Researcher: The target is a PqqD family protein from an unclassified Raineyella, possibly a single domain of it. The site is largely helical, with adjoining loops and a little strand.

The target sequence is MRYRWPDRIGHVIEGERVIVALLPDGAPKALDGAGAAIWQLAEDGTAEEIAVELGTAYGVAAEDLLPAVREFCAELVDRGFLETA

The starting antibody Fv, numbered sequentially along each chain, is VH: EVQLQQSGPELVKPGASVKMSCKASGYTLTSHLFHWNKQSHGKSLEWIGYIILELGIDGYNHKFKGKATLTVDKSSSTAYMDVRTLTSEDSAVYYCGRRDLSGKNYWGQGTTLTVSS VL: DVLMTQTPLSLPVSLGDQASISCRSSQTNLDSDDKNNIEWYLQKPGQSPKLLIYKVSNRHSGVPDRFSGSGSGTDFTLKISRVEAEDLGVYYCFQRGPNPWTFGGGTKLEIK

This is the structural model for those sequences.
Amino acid sequence: MRYRWPDRIGHVIEGERVIVALLPDGAPKALDGAGAAIWQLAEDGTAEEIAVELGTAYGVAAEDLLPAVREFCAELVDRGFLETA
Amino acid sequence: EVQLQQSGPELVKPGASVKMSCKASGYTLTSHLFHWNKQSHGKSLEWIGYIILELGIDGYNHKFKGKATLTVDKSSSTAYMDVRTLTSEDSAVYYCGRRDLSGKNYWGQGTTLTVSS
Amino acid sequence: DVLMTQTPLSLPVSLGDQASISCRSSQTNLDSDDKNNIEWYLQKPGQSPKLLIYKVSNRHSGVPDRFSGSGSGTDFTLKISRVEAEDLGVYYCFQRGPNPWTFGGGTKLEIK
Repeated sequence: MRYRWPDRIGHVIEGERVIVALLPDGAPKALDGAGAAIWQLAEDGTAEEIAVELGTAYGVAAEDLLPAVREFCAELVDRGFLETA
Repeated sequence: EVQLQQSGPELVKPGASVKMSCKASGYTLTSHLFHWNKQSHGKSLEWIGYIILELGIDGYNHKFKGKATLTVDKSSSTAYMDVRTLTSEDSAVYYCGRRDLSGKNYWGQGTTLTVSS
Repeated sequence: DVLMTQTPLSLPVSLGDQASISCRSSQTNLDSDDKNNIEWYLQKPGQSPKLLIYKVSNRHSGVPDRFSGSGSGTDFTLKISRVEAEDLGVYYCFQRGPNPWTFGGGTKLEIK
């Protein structure tokens, strides 16, 4: 499953926080910590690729992260902040 | 700059449990990975485990599995460690730390635990 | 578990000397590309450990350039080009590849 950002997504990066909104009128949502990282990495990628990137950064095996990454990405799709490609 | 404030010293009897806290503050409150380490007096450090706030994933050193339990409270940016069934071997200074995605790592001041009958 | 062996256990120096601390791991997989997670810490008396070097050779924020890390395979080194009084304390190497993540036994840097 490959993810992408919706065409109408807007975002502002504020430190390690990302604020996202569907333009023009969607309510903004703040993404923090690993969630902000996951959303940014999901601009064009799979949960497997995202888990590898996070695993490298945290020093954690990607296979230990992958189920939670999948769940988080699915939640973002449900909320309209990601799409499946 | 991230600041980590750990809870105060604890004096407890064998067999009891203790719960320590580690509160993150500062502009980068978006915690990534919290980690905990033990340092017995005059000895090196032992890694206990980590917890990743937004994912709810933890990982434990097998030596501490069943002994330590890591939790987080997102609303207060506070990590917790519960250490159970205390013995004198659990007497140590316990440090928490936080890592960001760039690999930077900041440690709290430590919590001294003394287990004495 | 990955054993991290530091040498020497104690390193007496004069101020201005170069110091070199060695850390050897029991496994070679610490050398793999993005999995080579070797860190160096300094713990001054009465203080918490502070990160000096991460990912073998990157200086942490605010660490002077007289500190350098290097290494590959199972052998890693921390060098201090000109020791200052504020550098005294116990140095630890640390691997955070395979679980459990493990520290070396420490090297005490002290004045002759």

Modeller: All structures and binding changes here are computed, reflecting how a model judges each interface, and none is measured. Each variant is compared with the parent, the best design so far.

Researcher: Heavy Leu33 rests on target Tyr58, and light Asp34 grazes target Thr56. Is heavy L33Y/light D34N predicted to improve binding, or is it a liability?

Modeller: It's a predicted liability, with no reliable pose. A tyrosine may crowd target Tyr58, though either mutation could be responsible.

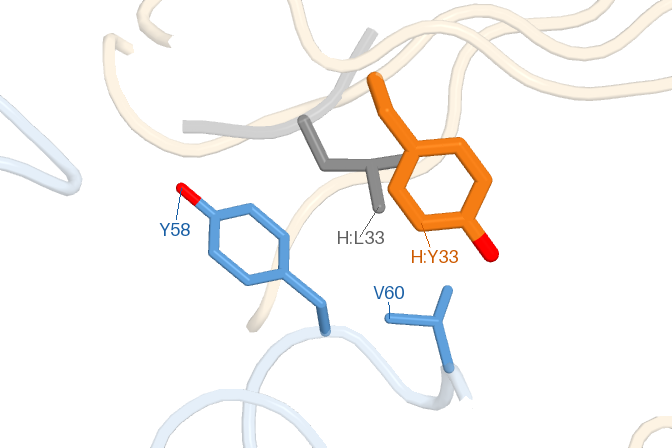
Heavy L33Y near target Tyr58 and Val60, with the old side chain gray, the new one orange and target residues blue. Each close-up shows one of several predicted models, with close polar atoms joined by dashes; the discussion ignores those that don't recur across predictions.

Researcher: Light Arg96 hydrogen-bonds to the backbone of target Tyr58, while light Asn99 has no steady contact. Is light R96W/N99T a stronger predicted binder than the parent?

Modeller: Yes, stronger, and it becomes the parent. Light Trp96 lies across target Thr56 through Gly59, while light Thr99 makes no lasting contact. The broad ring probably suits this stretch, where small residues leave the backbone exposed, though the mutations aren't separated.

Elsewhere, heavy Thr30 and light Trp101 gain hydrogen bonds to the backbones of target Gly33 and Gly59, respectively, and heavy Lys74 meets target Asp32. Heavy His32 loses its bond to target Glu16, and light Trp101 leaves target Val60.

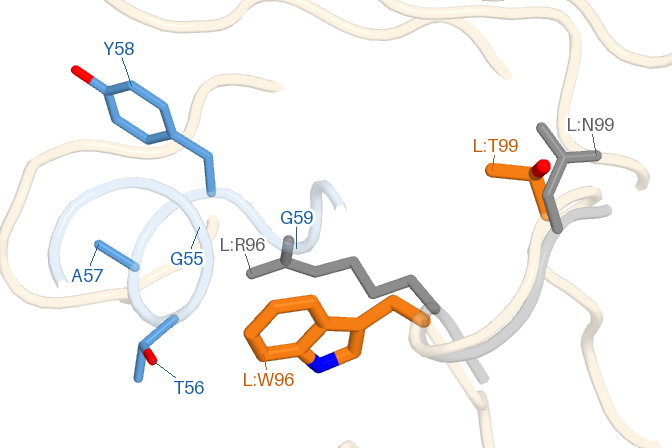
Light R96W/N99T with target Thr56, Ala57, Tyr58 and Gly59.

Researcher: Heavy Leu55 sits against target Ala34 and Ile38, and light Gly97 brushes target Gly59. Does heavy L55K/light G97I represent an improvement in predicted binding?

Modeller: No, a large regression, without a credible pose. Lysine would bring a charge onto a nonpolar patch, and isoleucine could strain the light loop.

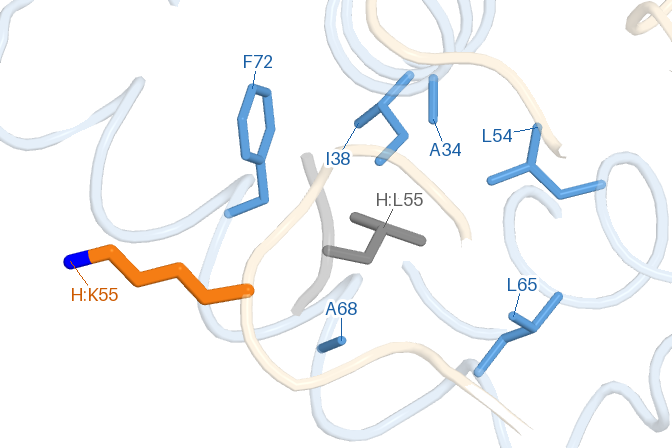
Heavy L55K, laid onto the parent's pose, near target Ala34, Ile38 and Leu54.

Researcher: Heavy His32 contacts target Gly33 and hydrogen-bonds to target Tyr58, while heavy Tyr50 covers target Val60. Is the effect of heavy H32A/Y50L on predicted affinity positive, negative or null?

Modeller: Strongly negative, and the placement becomes uncertain. Removing both rings plausibly costs packing as well as the histidine's hydrogen bond.

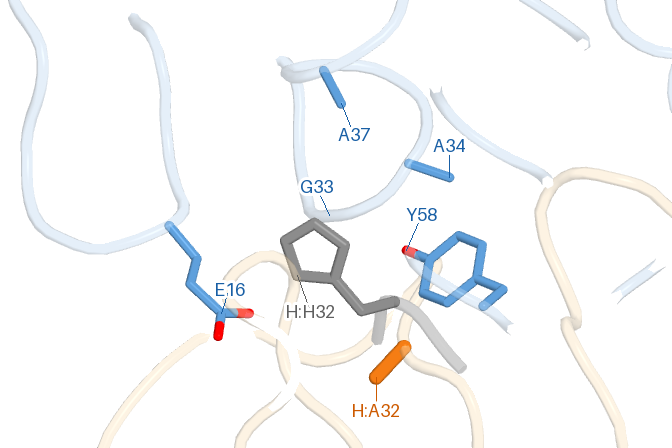
Heavy H32A near target Glu16, Gly33 and Tyr58.

Researcher: Heavy Tyr27 has no stable contact, and heavy Glu54 lies against target Asp32. Should heavy Y27W/E54G help binding or hurt it?

Modeller: It's predicted to hurt badly, with no dependable pose. Glycine removes a like charge but also gives up packing and may loosen the loop. The tryptophan might separately disturb heavy CDR1.

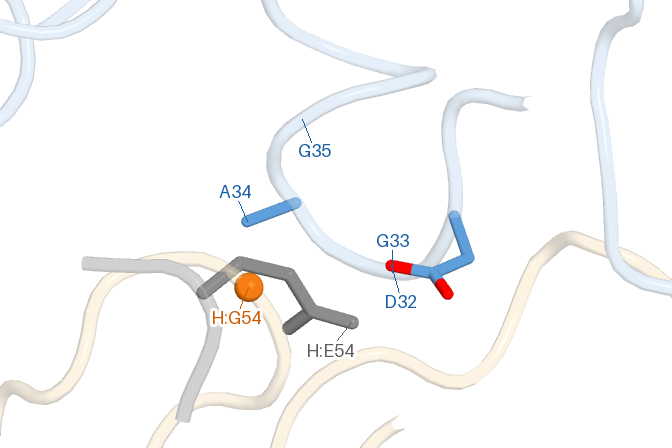
Heavy E54G beside target Asp32, Gly33 and Ala34.

Researcher: Heavy Thr30 touches target Asp32 and bonds to the Gly33 backbone, and heavy His32 sits against target Gly33 and Tyr58. Is heavy T30A/H32Y expected to bind more strongly than the parent?

Modeller: No, far more weakly, and no convincing complex emerges. Alanine lacks threonine's hydroxyl, and tyrosine may not reproduce the histidine's fit.

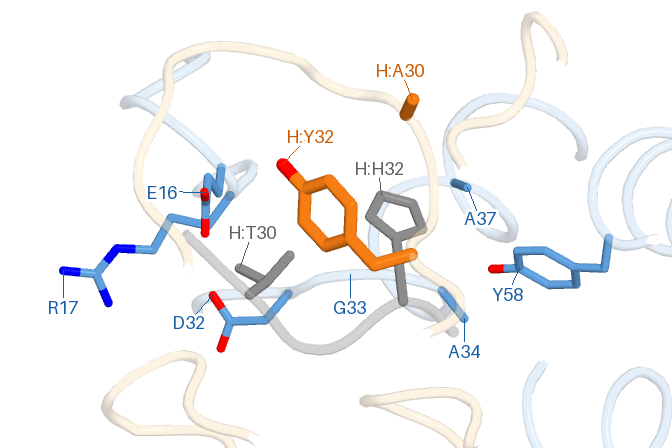
Heavy T30A/H32Y near target Glu16, Asp32, Gly33 and Tyr58.

Researcher: Heavy Leu55 contacts target Ala34 and Ile38, and heavy Arg98 forms a salt bridge with target Glu16. Does heavy L55F/R98K improve predicted binding?

Modeller: No, it's a large regression, with the pose unresolved. Both mutations keep their chemical class, so shape may matter: phenylalanine is bulkier than leucine, and lysine has less reach than arginine.

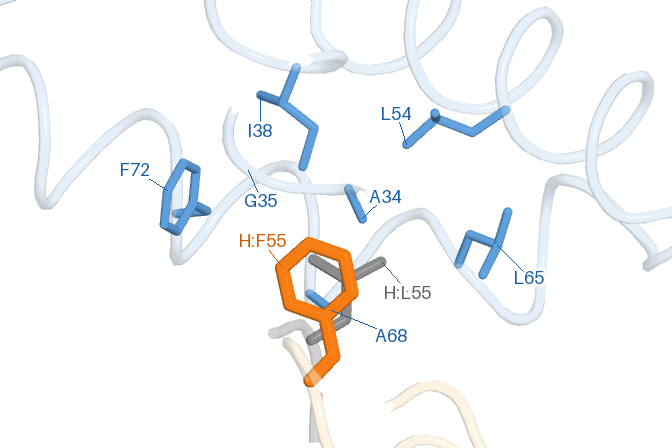
Heavy L55F near target Ala34, Ile38 and Leu65.

Researcher: Neither light Ser32 nor light Pro98 touches the target consistently. What effect does light S32R/P98Q have on predicted affinity?

Modeller: A positive one, so both mutations carry forward. Light Arg32 just reaches target Val52 and Thr56, and light Gln98 skims target Gly59. Longer side chains may extend the interface's rim, but such faint contacts explain little.

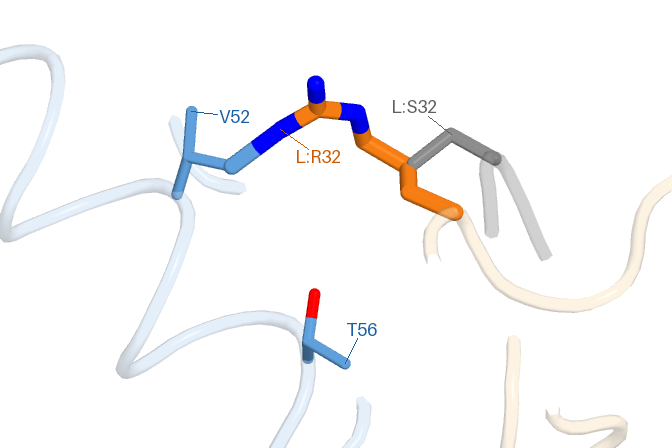
Light S32R near target Val52 and Thr56, with the old binder laid onto the new pose.

Researcher: Heavy Glu54 rests on target Asp32 and Gly33, and light Arg32 grazes target Val52 and Thr56. Is heavy E54S/light R32D a predicted gain or a liability?

Modeller: A serious predicted liability. Heavy Ser54 hydrogen-bonds to the backbone of target Ala34, but light Asp32 has no steady contact. Heavy Asp100 also no longer sits close to the like-charged target Glu16. The new bond and eased repulsion apparently can't offset shortening both side chains.

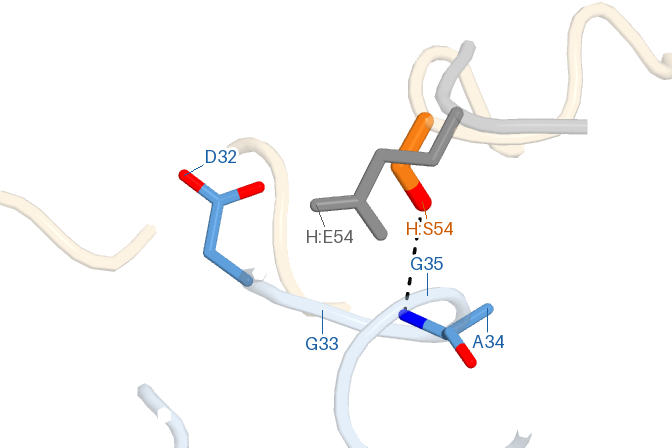
Heavy E54S with target Asp32, Gly33 and Ala34.

Researcher: Take heavy E54Y alone, replacing that glutamate against target Asp32 and Gly33. Is it a stronger predicted binder than the parent?

Modeller: No, weaker. The tyrosine packs against target Gly35 and Phe72 instead. Heavy Ser31 now meets target Asp32, but heavy Lys74 loses its salt bridge to that residue. Glutamate may support the local arrangement despite its charge.

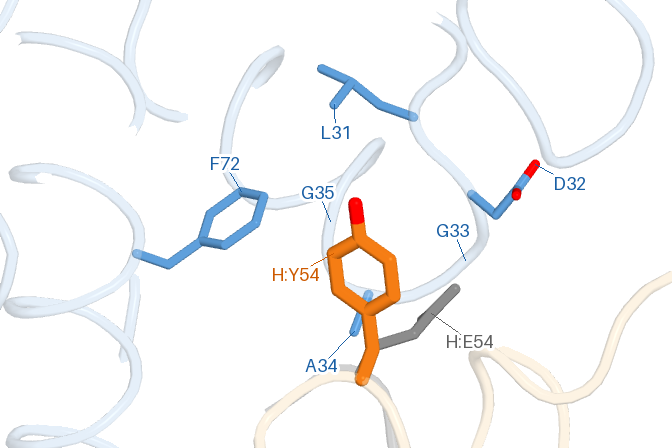
Heavy E54Y near target Asp32, Gly35 and Phe72.

Researcher: Heavy Ile57 lightly touches target Asp64, Leu65 and Ala68, as light Arg32 does target Val52 and Thr56. Does heavy I57P/light R32H represent a predicted improvement?

Modeller: No, a regression. Heavy Pro57 settles on target Leu65 and Ala68, light His32 brushes target Thr56 and Val60, and light Thr99 gains packing on Val60. However, heavy His32 loses its hydrogen bond to target Tyr58. Proline's rigidity or the missing arginine could outweigh the added packing.

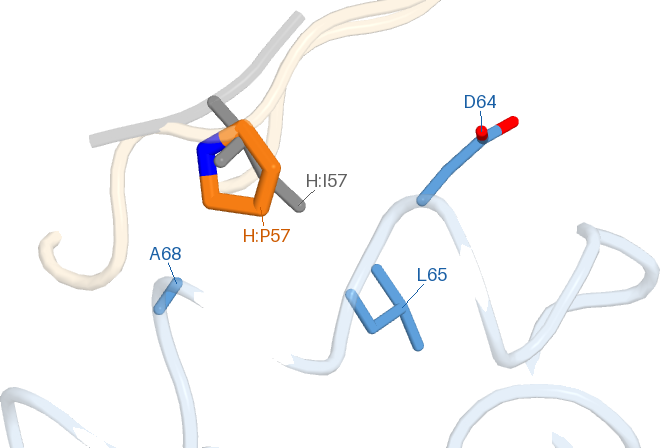
Heavy I57P near target Asp64, Leu65 and Ala68.

Researcher: Heavy Asp100 sits near the similarly charged target Glu16, and light Arg32 skims target Val52 and Thr56. Is the predicted effect of heavy D100V/light R32A positive, negative or null?

Modeller: Negative. Heavy Val100 only grazes target Glu16, Ala57 and Tyr58, and light Ala32 makes no steady contact, though heavy Glu54 gains target Ala34. Losing the arginine's reach may mask any relief of repulsion.

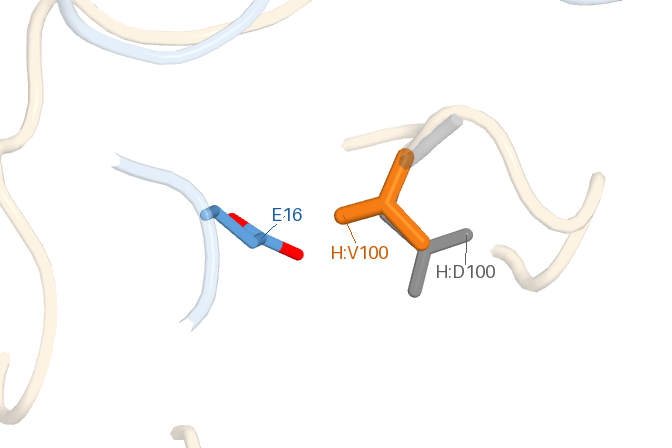
Heavy D100V beside target Glu16.

Researcher: Heavy Tyr50 covers target Val60, and heavy Leu101 packs against target Ala37 and Tyr58. Would heavy Y50G/L101Y help or hinder binding?

Modeller: It's predicted to hinder it greatly, leaving no trustworthy pose. Glycine would uncover the valine, while tyrosine might overfill the leucine's space.

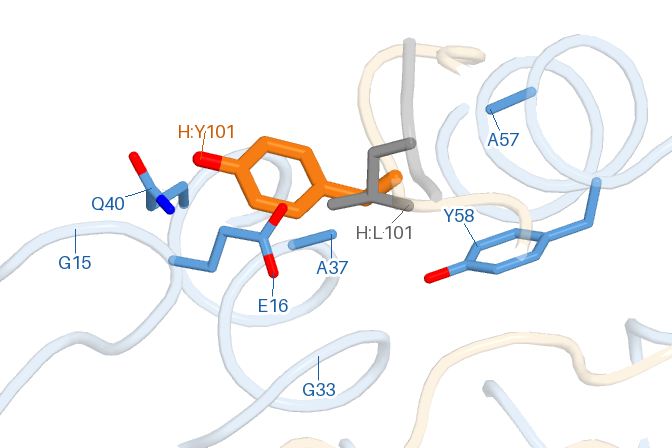
Heavy L101Y near target Glu16, Ala37 and Tyr58.

Researcher: With heavy Tyr50 on target Val60 and heavy Glu54 on target Asp32 and Gly33, is heavy Y50M/E54Y predicted to bind more strongly?

Modeller: No, much more weakly, without a settled pose. Heavy E54Y alone has a milder cost, which suggests that flexible methionine is a poor substitute for the ring.

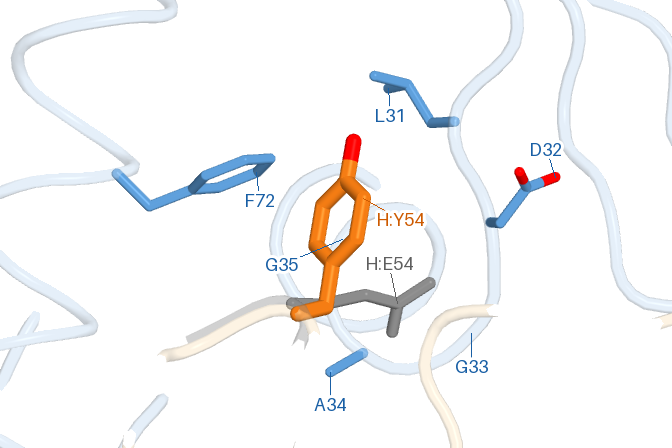
Heavy E54Y near target Asp32, Gly33 and Phe72.

Researcher: Heavy Ile57 makes only glancing contact with target Asp64, Leu65 and Ala68. Does heavy I57V represent an improvement in predicted binding?

Modeller: Yes, an improvement, and it becomes the parent. Valine packs against target Leu65, and light Thr99 comes onto target Val60. Trimming one carbon may let the surfaces sit closer while preserving a branched, nonpolar side chain.

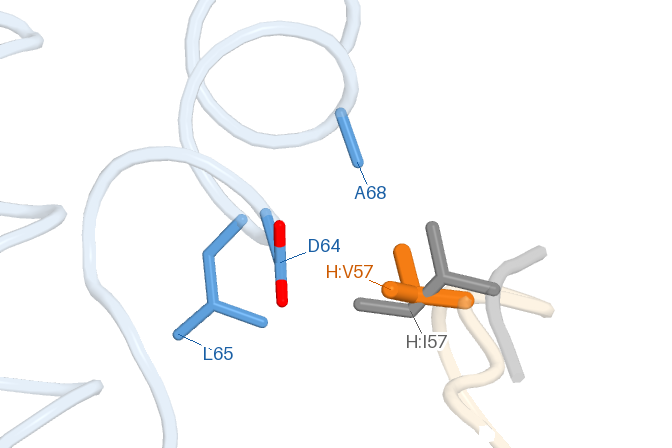
Heavy I57V near target Asp64, Leu65 and Ala68.

Researcher: In this parent, heavy His32 touches target Glu16, and light Trp96 lies on target Tyr58 and Gly59. How does heavy H32F/light W96G affect predicted affinity?

Modeller: Negatively. Heavy Phe32 contacts target Glu16 and Gly33, and heavy Arg99 gains a hydrogen bond to the Tyr58 backbone, but light Gly96 scarcely reaches target Tyr58 and Gly59. Losing the tryptophan's surface is a likely cost, although the phenylalanine may contribute.

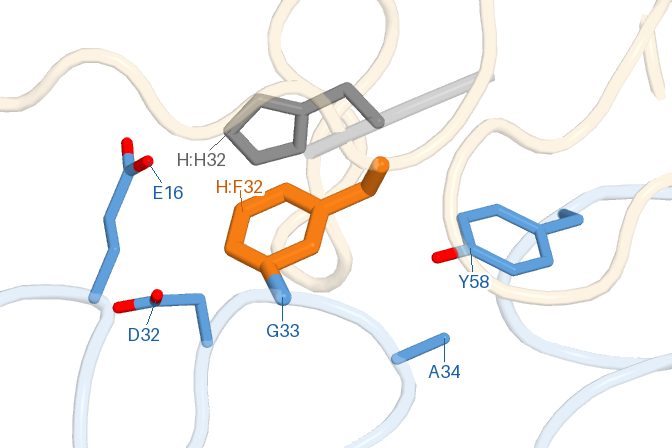
Heavy H32F near target Glu16, Gly33 and Tyr58.

Researcher: Which design is best overall?

Modeller: The one carrying heavy I57V and light S32R/R96W/P98Q/N99T. Its predicted binding is far better than the starting design's, with moderate confidence in the interface.

Its sequence is VH: EVQLQQSGPELVKPGASVKMSCKASGYTLTSHLFHWNKQSHGKSLEWIGYIILELGVDGYNHKFKGKATLTVDKSSSTAYMDVRTLTSEDSAVYYCGRRDLSGKNYWGQGTTLTVSS VL: DVLMTQTPLSLPVSLGDQASISCRSSQTNLDRDDKNNIEWYLQKPGQSPKLLIYKVSNRHSGVPDRFSGSGSGTDFTLKISRVEAEDLGVYYCFQWGQTPWTFGGGTKLEIK

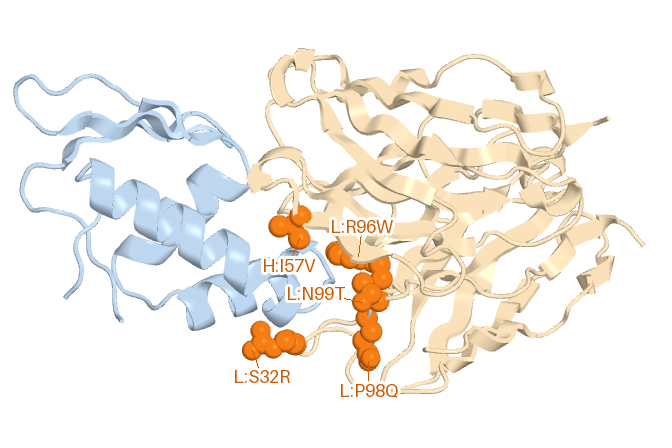
The final complex, with the target pale blue, the binder pale orange and side chains that differ from the start as orange spheres.

Researcher: What does this target want from a binder?

Modeller: The predictions favor closely fitted nonpolar packing around target Tyr58, supplied by heavy Leu33, Ile52 and Leu101 and the broad ring of light Trp96. Light Trp101 bonds to the neighboring Gly59 backbone, while heavy Tyr50 and light Thr99 cover target Val60. The helices suit modest aliphatic side chains: heavy Leu55 on target Ala34 and Ile38, and heavy Val57 on target Leu65.

At the edges, the predictions favor keeping polar residues: heavy Thr30 and Glu54 against target Asp32, heavy His32 against target Glu16, and the long light Arg32, which now packs on target Val52 and hydrogen-bonds to Thr56.

They disfavor enlarging the contacting leucines, putting charge on the nonpolar patch, stripping away the interface rings, or replacing an acid merely because it lies near another. Most of those cautions come from paired mutations, so the firmest single-position lessons are valine over isoleucine at heavy 57 and glutamate over tyrosine at heavy 54.